# Editing a minibinder against a Kordia carboxypeptidase family protein

The target is a carboxypeptidase family protein from Kordia.

Target sequence: MNTSALYCSVTDTLGEPLPGVTLMLQNKSKSDSMPITHVTNAKGKSTFADLMPSEYEITVSMVGFQTIKRILTISVNRDLYESFVMQTAPVRE

Starting binder sequence: DIILEMIKSYIDFLSSILKILKSSKKKKSKKEKRIINQLTAILQNLKRIEEEVKKNEGKDSSYAISYYKALEDIREVIIELIKELQ

Modelled complex:
Amino acid sequence: MNTSALYCSVTDTLGEPLPGVTLMLQNKSKSDSMPITHVTNAKGKSTFADLMPSEYEITVSMVGFQTIKRILTISVNRDLYESFVMQTAPVRE
Amino acid sequence: DIILEMIKSYIDFLSSILKILKSSKKKKSKKEKRIINQLTAILQNLKRIEEEVKKNEGKDSSYAISYYKALEDIREVIIELIKELQ
Repeated sequence: MNTSALYCSVTDTLGEPLPGVTLMLQNKSKSDSMPITHVTNAKGKSTFADLMPSEYEITVSMVGFQTIKRILTISVNRDLYESFVMQTAPVRE
Repeated sequence: DIILEMIKSYIDFLSSILKILKSSKKKKSKKEKRIINQLTAILQNLKRIEEEVKKNEGKDSSYAISYYKALEDIREVIIELIKELQ
């Protein structure tokens, strides 16, 4: 079985690691499939291992920050490295 | 539901730890202040996850289970952050 890894790193705009960030990975090719949800560690990192080749949407969310959504293509035997810089969410009435 | 019970347990634990950390008024380093803020943000995220799981309770039993790995991650990051205070 030929799978790949996705290595994620999340920081704020000052470059400080953001622990506890929710990373939800959804296989776009199988819309009925279960999303894979991870949370970043103390260094702001998380790894999705054993991903089948497909197009995915990753949702990066944390209370107080603007949600980031990004489309990622996972290929056979090709690990992917993604960095996210989160901006604070604007205050609303 | 076992997932909701895990979330509630983590919320209670983290709330208790934060109460203790915030009640100590003696000089807090920049590092300690940062870690307290990070733990507070994780608590808020846990409460958001709890509401999302409750909102979807009964619709798809596998929805709550999809958070199991995230809850393991949350438990580990809480432990890692507390260790940094030492």

All structures and outcomes here are computed predictions, with no experimental check.

## Step 1: p.Ser62Lys

What happens when Ser62, in the binder's third helix, becomes lysine?

Result: Predicted binding is stronger, and the edit is kept. Both side chains rest against target Met34. Lysine's longer hydrocarbon stem may cover that methionine better, though no new contact explains the gain.

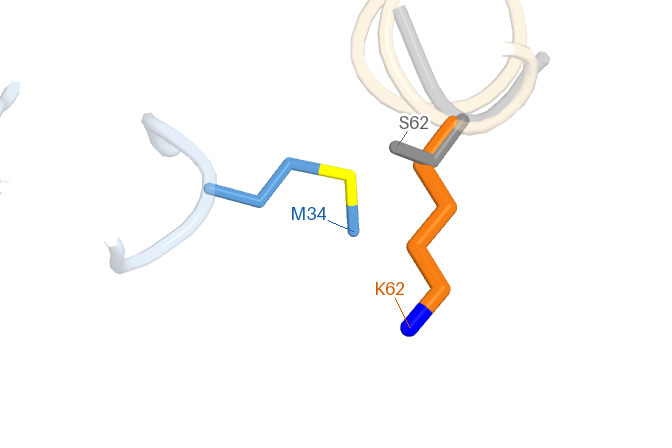
The p.Ser62Lys edit beside target Met34, with the old side chain gray, the new one orange and the target blue. Only one of the repeated predictions is pictured each time, with dashes for its possible hydrogen bonds; some don't hold up in repeat predictions, and the text doesn't count them.

## Step 2: p.Ala70Phe and p.Asp73Val

How does helix 3 fare with phenylalanine at 70 and valine at 73?

Result: This is a far poorer predicted binder, and both edits are dropped. Binder Ala70 had a backbone-to-backbone hydrogen bond with target Thr37, and binder Asp73 bonded to the backbone of target Val39. The variant cannot be placed reliably. Crowding by the ring or loss of aspartate's bond could be responsible.

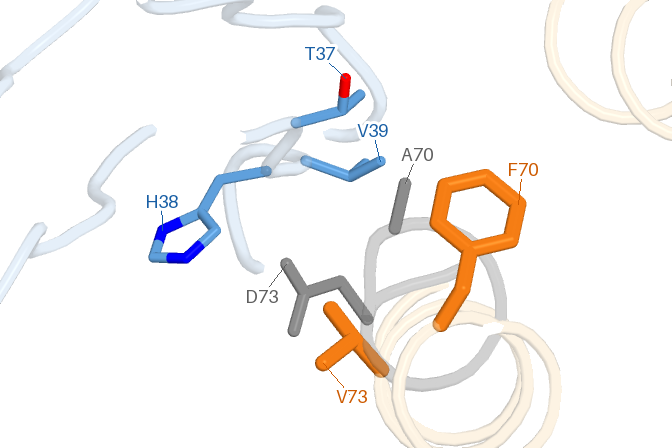
The p.Ala70Phe and p.Asp73Val edits with target Thr37, His38 and Val39.

## Step 3: p.Ile74Met

What if flexible methionine replaces branched Ile74 in helix 3?

Result: The edit is computed to be unfavorable and is set aside. Either residue touches target Val39, so the contacts leave the decline unexplained.

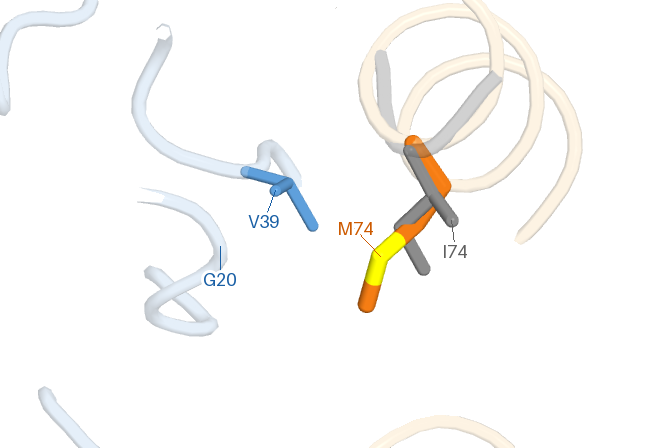
The p.Ile74Met edit with target Gly20 and Val39.

## Step 4: p.Glu80Tyr

What does tyrosine do in place of Glu80, late in helix 3?

Result: Predicted binding is much weaker, so glutamate stays. It lies against target Ala42 and hydrogen-bonds to that residue's backbone, whereas the variant has no dependable binding position. The aromatic ring may be too bulky here.

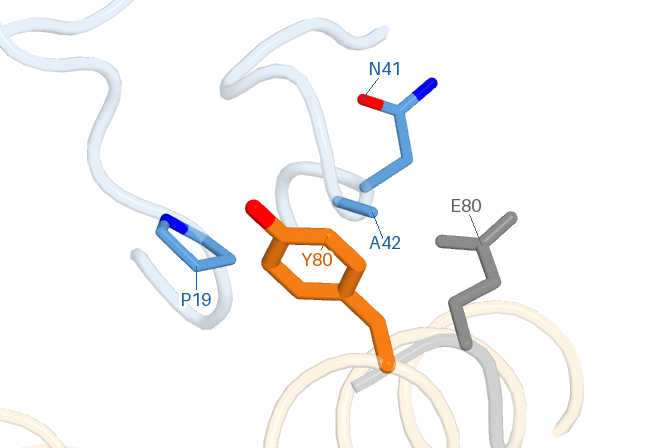
The p.Glu80Tyr edit with target Pro19, Asn41 and Ala42.

## Step 5: p.Arg48His and p.Ile74Leu

How does histidine at 48, in helix 2, combine with leucine at 74?

Result: The pair is computed to be highly unfavorable and is discarded. Binder Arg48 hydrogen-bonded to target Thr22, while histidine touches target Val63 instead. Leucine still meets target Val39, but binder Asp73 loses its bond and packing there, and binder Val77 leaves target Pro19. Helix 3 may have shifted, through either edit or both.

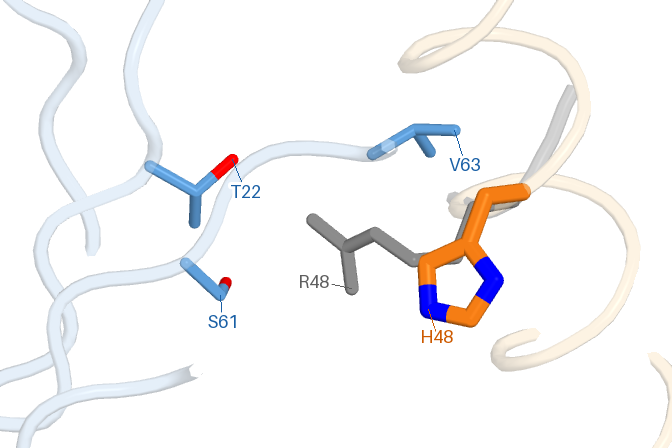
The p.Arg48His edit with target Thr22, Ser61 and Val63.

## Step 6: p.Asn45His and p.Ile74Met

What follows when methionine returns at 74, alongside histidine at 45 in helix 2?

Result: Predicted binding is stronger, making this the best design so far. Binder Asn45 hydrogen-bonded to target Thr22 and the Gly20 backbone. Histidine keeps the Thr22 bond, trades Gly20 for the backbones of target Ser61 and Val63, and nestles against target Met62 and Val63. Binder Met74 still touches target Val39, while binder Arg48 loses its bond to target Thr22.

Only histidine separates this variant from step 3, so it earns the credit, probably because its ring offers both hydrogen bonding and a flat packing surface.

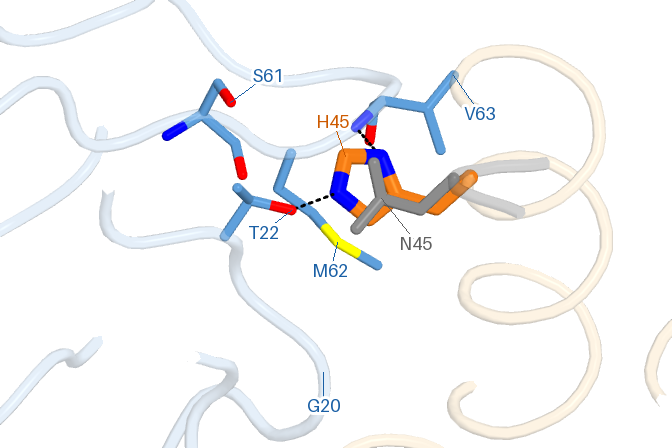
The p.Asn45His edit with target Gly20, Thr22, Ser61, Met62 and Val63.

## Step 7: p.Ala41Met and p.Tyr67Phe

What comes of lengthening Ala41 in helix 2 and removing the hydroxyl of Tyr67 in helix 3?

Result: A better predicted binder emerges, and both edits carry forward. Alanine only grazed target Met62 and Val63, whereas methionine settles against target Met62 and Phe65, plausibly burying more of this hydrophobic loop. Phenylalanine keeps tyrosine's contact with target Thr37. The two contributions cannot be separated.

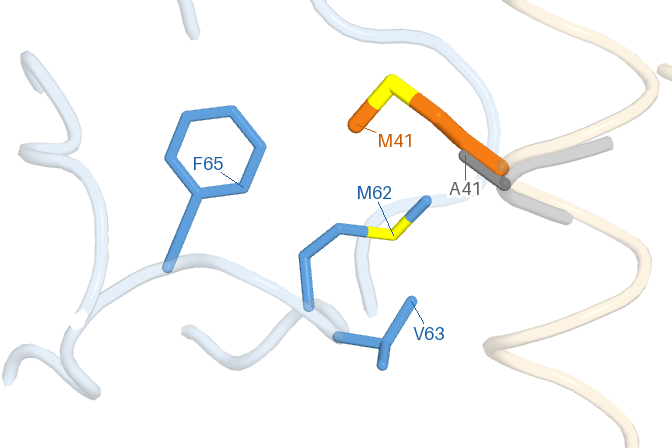
The p.Ala41Met edit with target Met62, Val63 and Phe65.

## Step 8: p.Lys22His and p.Ala70Pro

How does the binder respond to histidine at 22 in helix 1 and proline at 70?

Result: Predicted binding is far weaker, and neither edit stays. Binder position 22 has no lasting target contact either way. Proline touches target Thr37 but lacks alanine's backbone bond to it and its contact with target His38. Binder Asp73 also loses its bond to target Val39. Proline's tendency to distort helices is a likely cause.

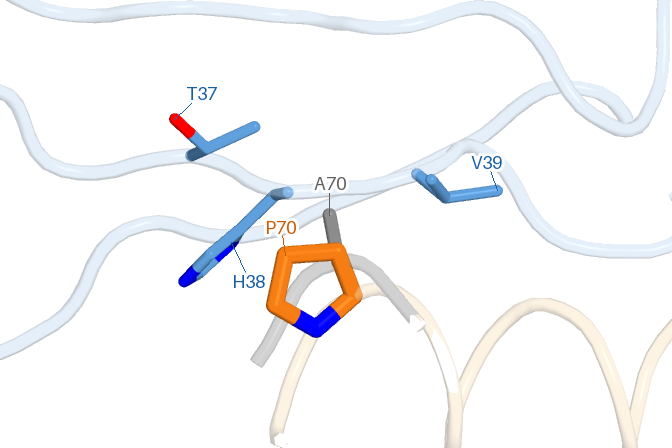
The p.Ala70Pro edit with target Thr37, His38 and Val39.

## Step 9: p.Ser23Gly and p.Ile65Met

What about glycine at 23 in helix 1, with methionine at 65 in helix 3?

Result: The combination is computed to be very unfavorable and is dropped. Binder Ser23 had no regular target partner, and binder Ile65 only brushed target Met34, so the old contacts say little about why the variant's placement becomes uncertain. Glycine might loosen the helix.

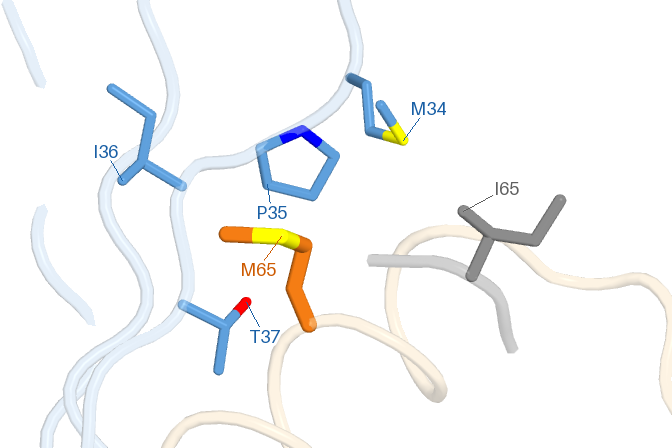
The p.Ile65Met edit, overlaid on the earlier design's pose, with target Met34, Pro35, Ile36 and Thr37.

## Step 10: p.Gln44Ala and p.Ile82Leu

What is the effect of alanine at 44 in helix 2 and leucine at 82 in helix 3?

Result: Predicted binding is about the same, and the best design so far stands. Alanine touches target Val63 as glutamine did, and binder position 82 remains outside the interface. Binder Lys62 gains a bond to the target Asp32 backbone, and binder Ile65 meets target Met34, without evident benefit.

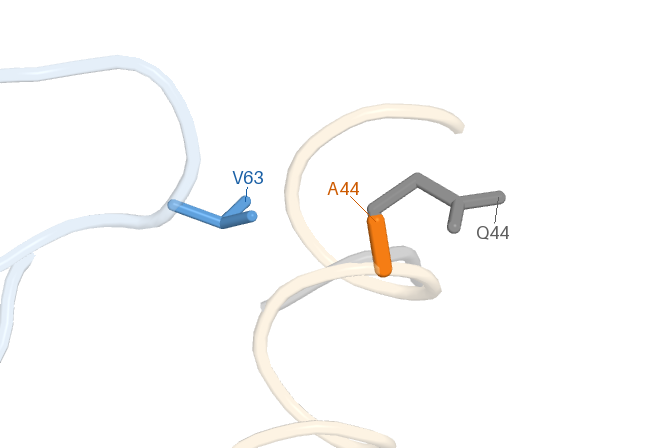
The p.Gln44Ala edit with target Val63.

## Step 11: p.Arg34Tyr and p.His45Tyr

What if tyrosines replace both Arg34 and His45 in helix 2?

Result: The variant is a much poorer predicted binder and is rejected. Binder Arg34 only skimmed target Glu16, but binder His45 bonded to target Thr22, Ser61 and Val63. No trustworthy arrangement emerges afterward, perhaps because the larger tyrosine cannot reproduce histidine's bonding geometry.

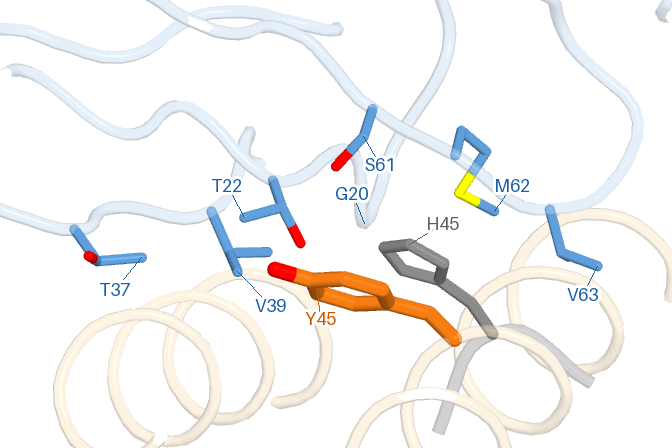
The p.His45Tyr edit, overlaid on the earlier design's pose, with target residues including Thr22, Ser61 and Val63.

## Step 12: p.His45Ala and p.Leu81Gln

How does alanine at 45 fare with glutamine at 81 in helix 3?

Result: Predicted binding weakens sharply, and both edits are abandoned. The model cannot settle where the variant sits. Alanine cannot supply histidine's side-chain hydrogen bonds, and polar glutamine may suit target Pro19 less than the leucine that lay against it. Either change could matter.

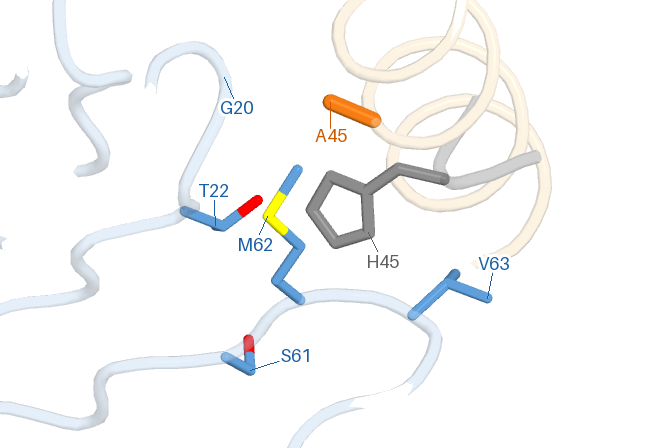
The p.His45Ala edit with target Gly20, Thr22, Ser61, Met62 and Val63.

## Step 13: p.Gln44Leu and p.Arg48Ile

What happens when positions 44 and 48 of helix 2 both turn hydrophobic?

Result: The pair is computed to be roughly neutral and is not adopted. Both new side chains touch target Val63, as glutamine did. Binder Arg48's bond, by now to target Ser61, disappears, as does binder Met41's contact with target Phe65. New packing may offset these losses.

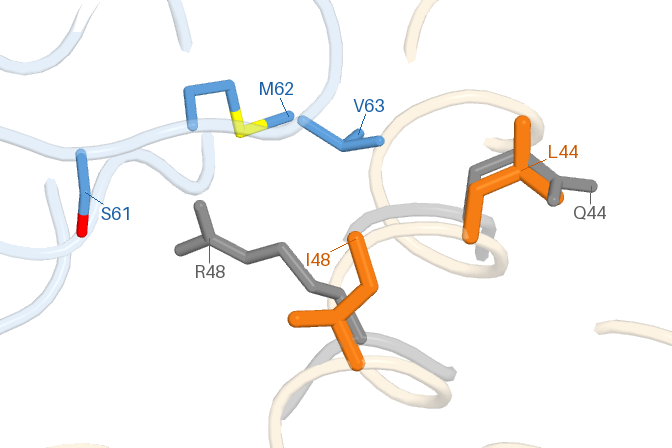
The p.Gln44Leu and p.Arg48Ile edits with target Ser61, Met62 and Val63.

## Step 14: p.Ser66Glu and p.Lys69Tyr

What do glutamate at 66 and tyrosine at 69 do to helix 3?

Result: They make a far poorer predicted binder and are dropped. Glutamate keeps serine's contact with target Met34 but not Pro35, and tyrosine loses lysine's light touch on target Thr37 and His38. Although binder Lys62 gains target Met34, binder Gln44 leaves target Val63, and binder Ala70 loses its bond to target Thr37 and contact with His38. The new side chains may push the helix off this strand.

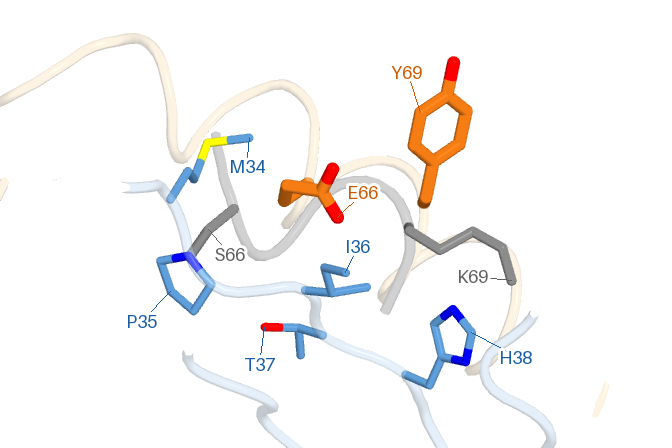
The p.Ser66Glu and p.Lys69Tyr edits with target Met34 through His38.

## Step 15: p.Ala70Pro

What does proline at binder position 70 do alone?

Result: Predicted binding is much weaker, so alanine remains. The backbone bond to target Thr37 and the contact with target His38 vanish again. New contacts from binder Arg34 and Lys62, to target Glu16 and Met34 respectively, do not compensate. Proline alone thus suffices for a loss like that in step 8, presumably by distorting the backbone.

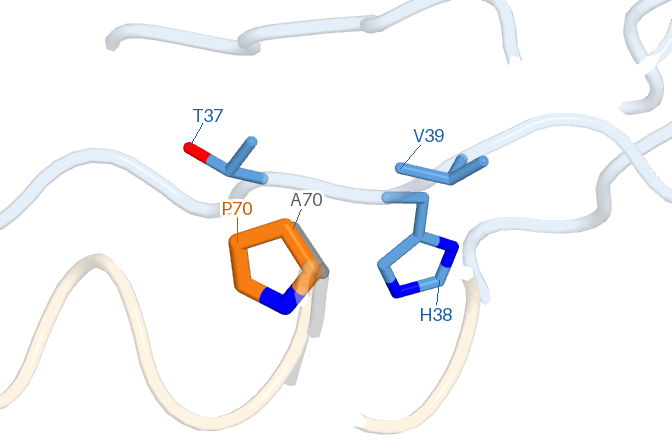
The p.Ala70Pro edit beside target Thr37, His38 and Val39.

## Step 16: p.Ala64Val

What if Ala64 in helix 3 grows into valine?

Result: The edit is computed to be favorable and joins the best design so far. Neither residue keeps contact with the target, yet the neighbors gain some. Binder Lys62 bonds to the target Asp32 backbone and touches target Met34, while binder Tyr63 meets target Met24. Valine may act indirectly by adjusting how the helix sits.

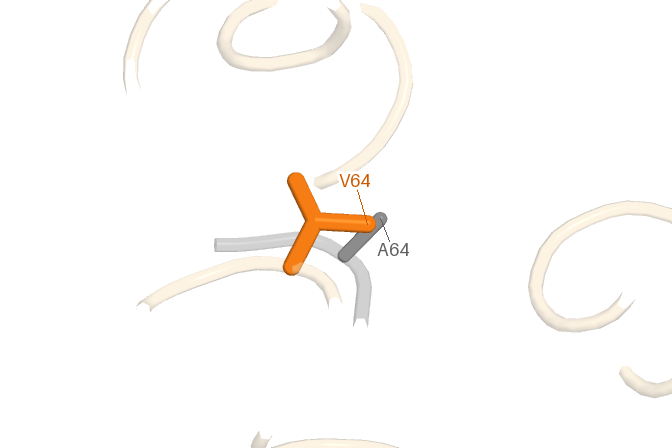
The p.Ala64Val edit, with no target residue near enough to draw.

## Step 17: p.Gln44Ala

How does alanine at binder position 44 fare by itself?

Result: Predicted binding is essentially unchanged, and glutamine stays. Both residues touch target Val63, suggesting that glutamine's amide adds little.

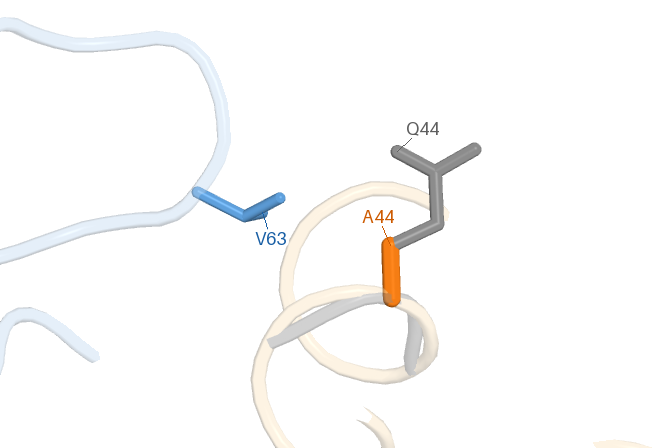
The p.Gln44Ala edit beside target Val63.

## Step 18: p.Ser66Tyr and p.Asp73Tyr

What follows from tyrosines at 66 and 73 in helix 3?

Result: The pair is computed to be strongly unfavorable and is discarded. Binder Ser66 touched target Pro35 and hydrogen-bonded to target Thr37, while binder Asp73 bonded to the target Val39 backbone. The variant finds no convincing placement, possibly because large rings do not fit along this strand.

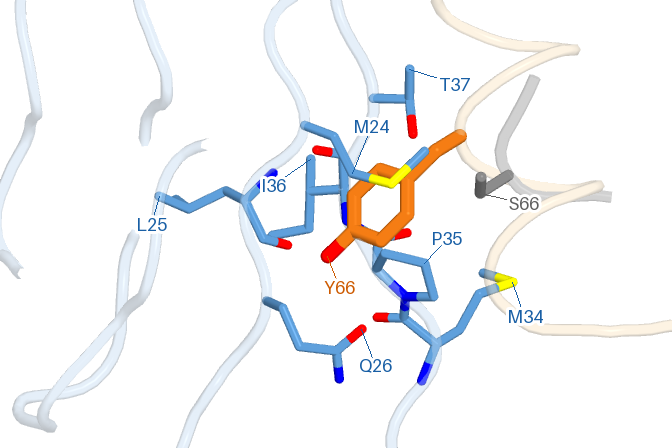
The p.Ser66Tyr edit, overlaid on the earlier design's pose, with target residues including Met34, Pro35 and Thr37.

## Step 19: p.Glu80Ser

What happens when binder Glu80 shrinks to serine?

Result: The variant is a comparable predicted binder and is not adopted. Serine hardly reaches target Ala42 and loses the bond to its backbone. That bond therefore seems dispensable, which points to tyrosine's bulk as the trouble in step 4.

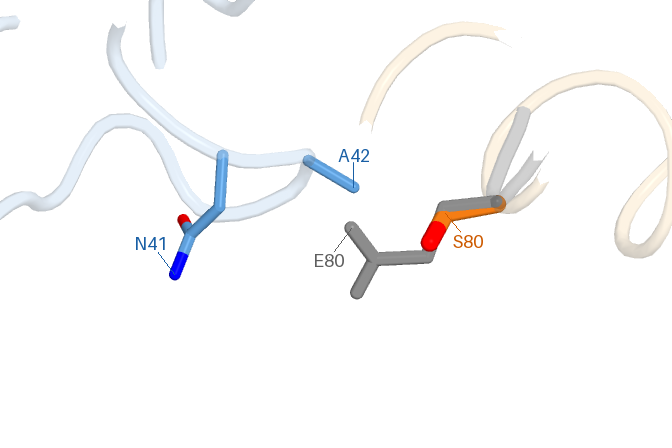
The p.Glu80Ser edit with target Asn41 and Ala42.

## The final design and what the target wants

The best design overall comes from step 16 and is a far better predicted binder than the start. It carries p.Ala41Met, p.Asn45His, p.Ser62Lys, p.Ala64Val, p.Tyr67Phe and p.Ile74Met.

Final binder sequence: DIILEMIKSYIDFLSSILKILKSSKKKKSKKEKRIINQLTMILQHLKRIEEEVKKNEGKDSKYVISFYKALEDMREVIIELIKELQ

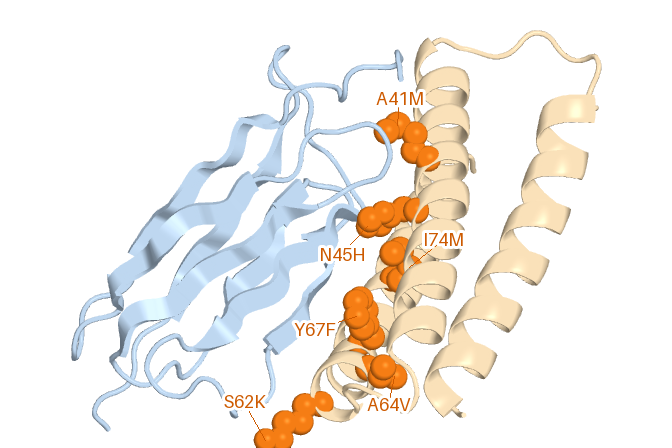
The final complex, with the target pale blue, the binder pale orange and side chains that differ from the start as orange spheres.

On binder helix 2, the predictions favor histidine at 45, bridging target Thr22 and the backbones of target Ser61 and Val63. They also favor methionine at 41, against target Met62 and Phe65, together with phenylalanine at 67 on helix 3, though these were tested only as a pair. Position 44 tolerates alanine, or leucine alongside isoleucine at 48.

On helix 3, they favor a close fit to the target strand from Thr37 to Val39, with small serine at 66, alanine at 70 and hydrogen-bonding aspartate at 73. The evidence for 66 and 73 comes from paired edits. Lysine at 62 helps, as does valine at 64, apparently indirectly. Hydrophobic residues at 74, 77 and 81 cover target Val39, Pro19 and Ala42, although methionine at 74 shows no benefit alone.

The predictions argue against proline at 70 and tyrosine at 80, and against the tested combinations that replace binder His45 or put bulky residues at 66, 70 or 73.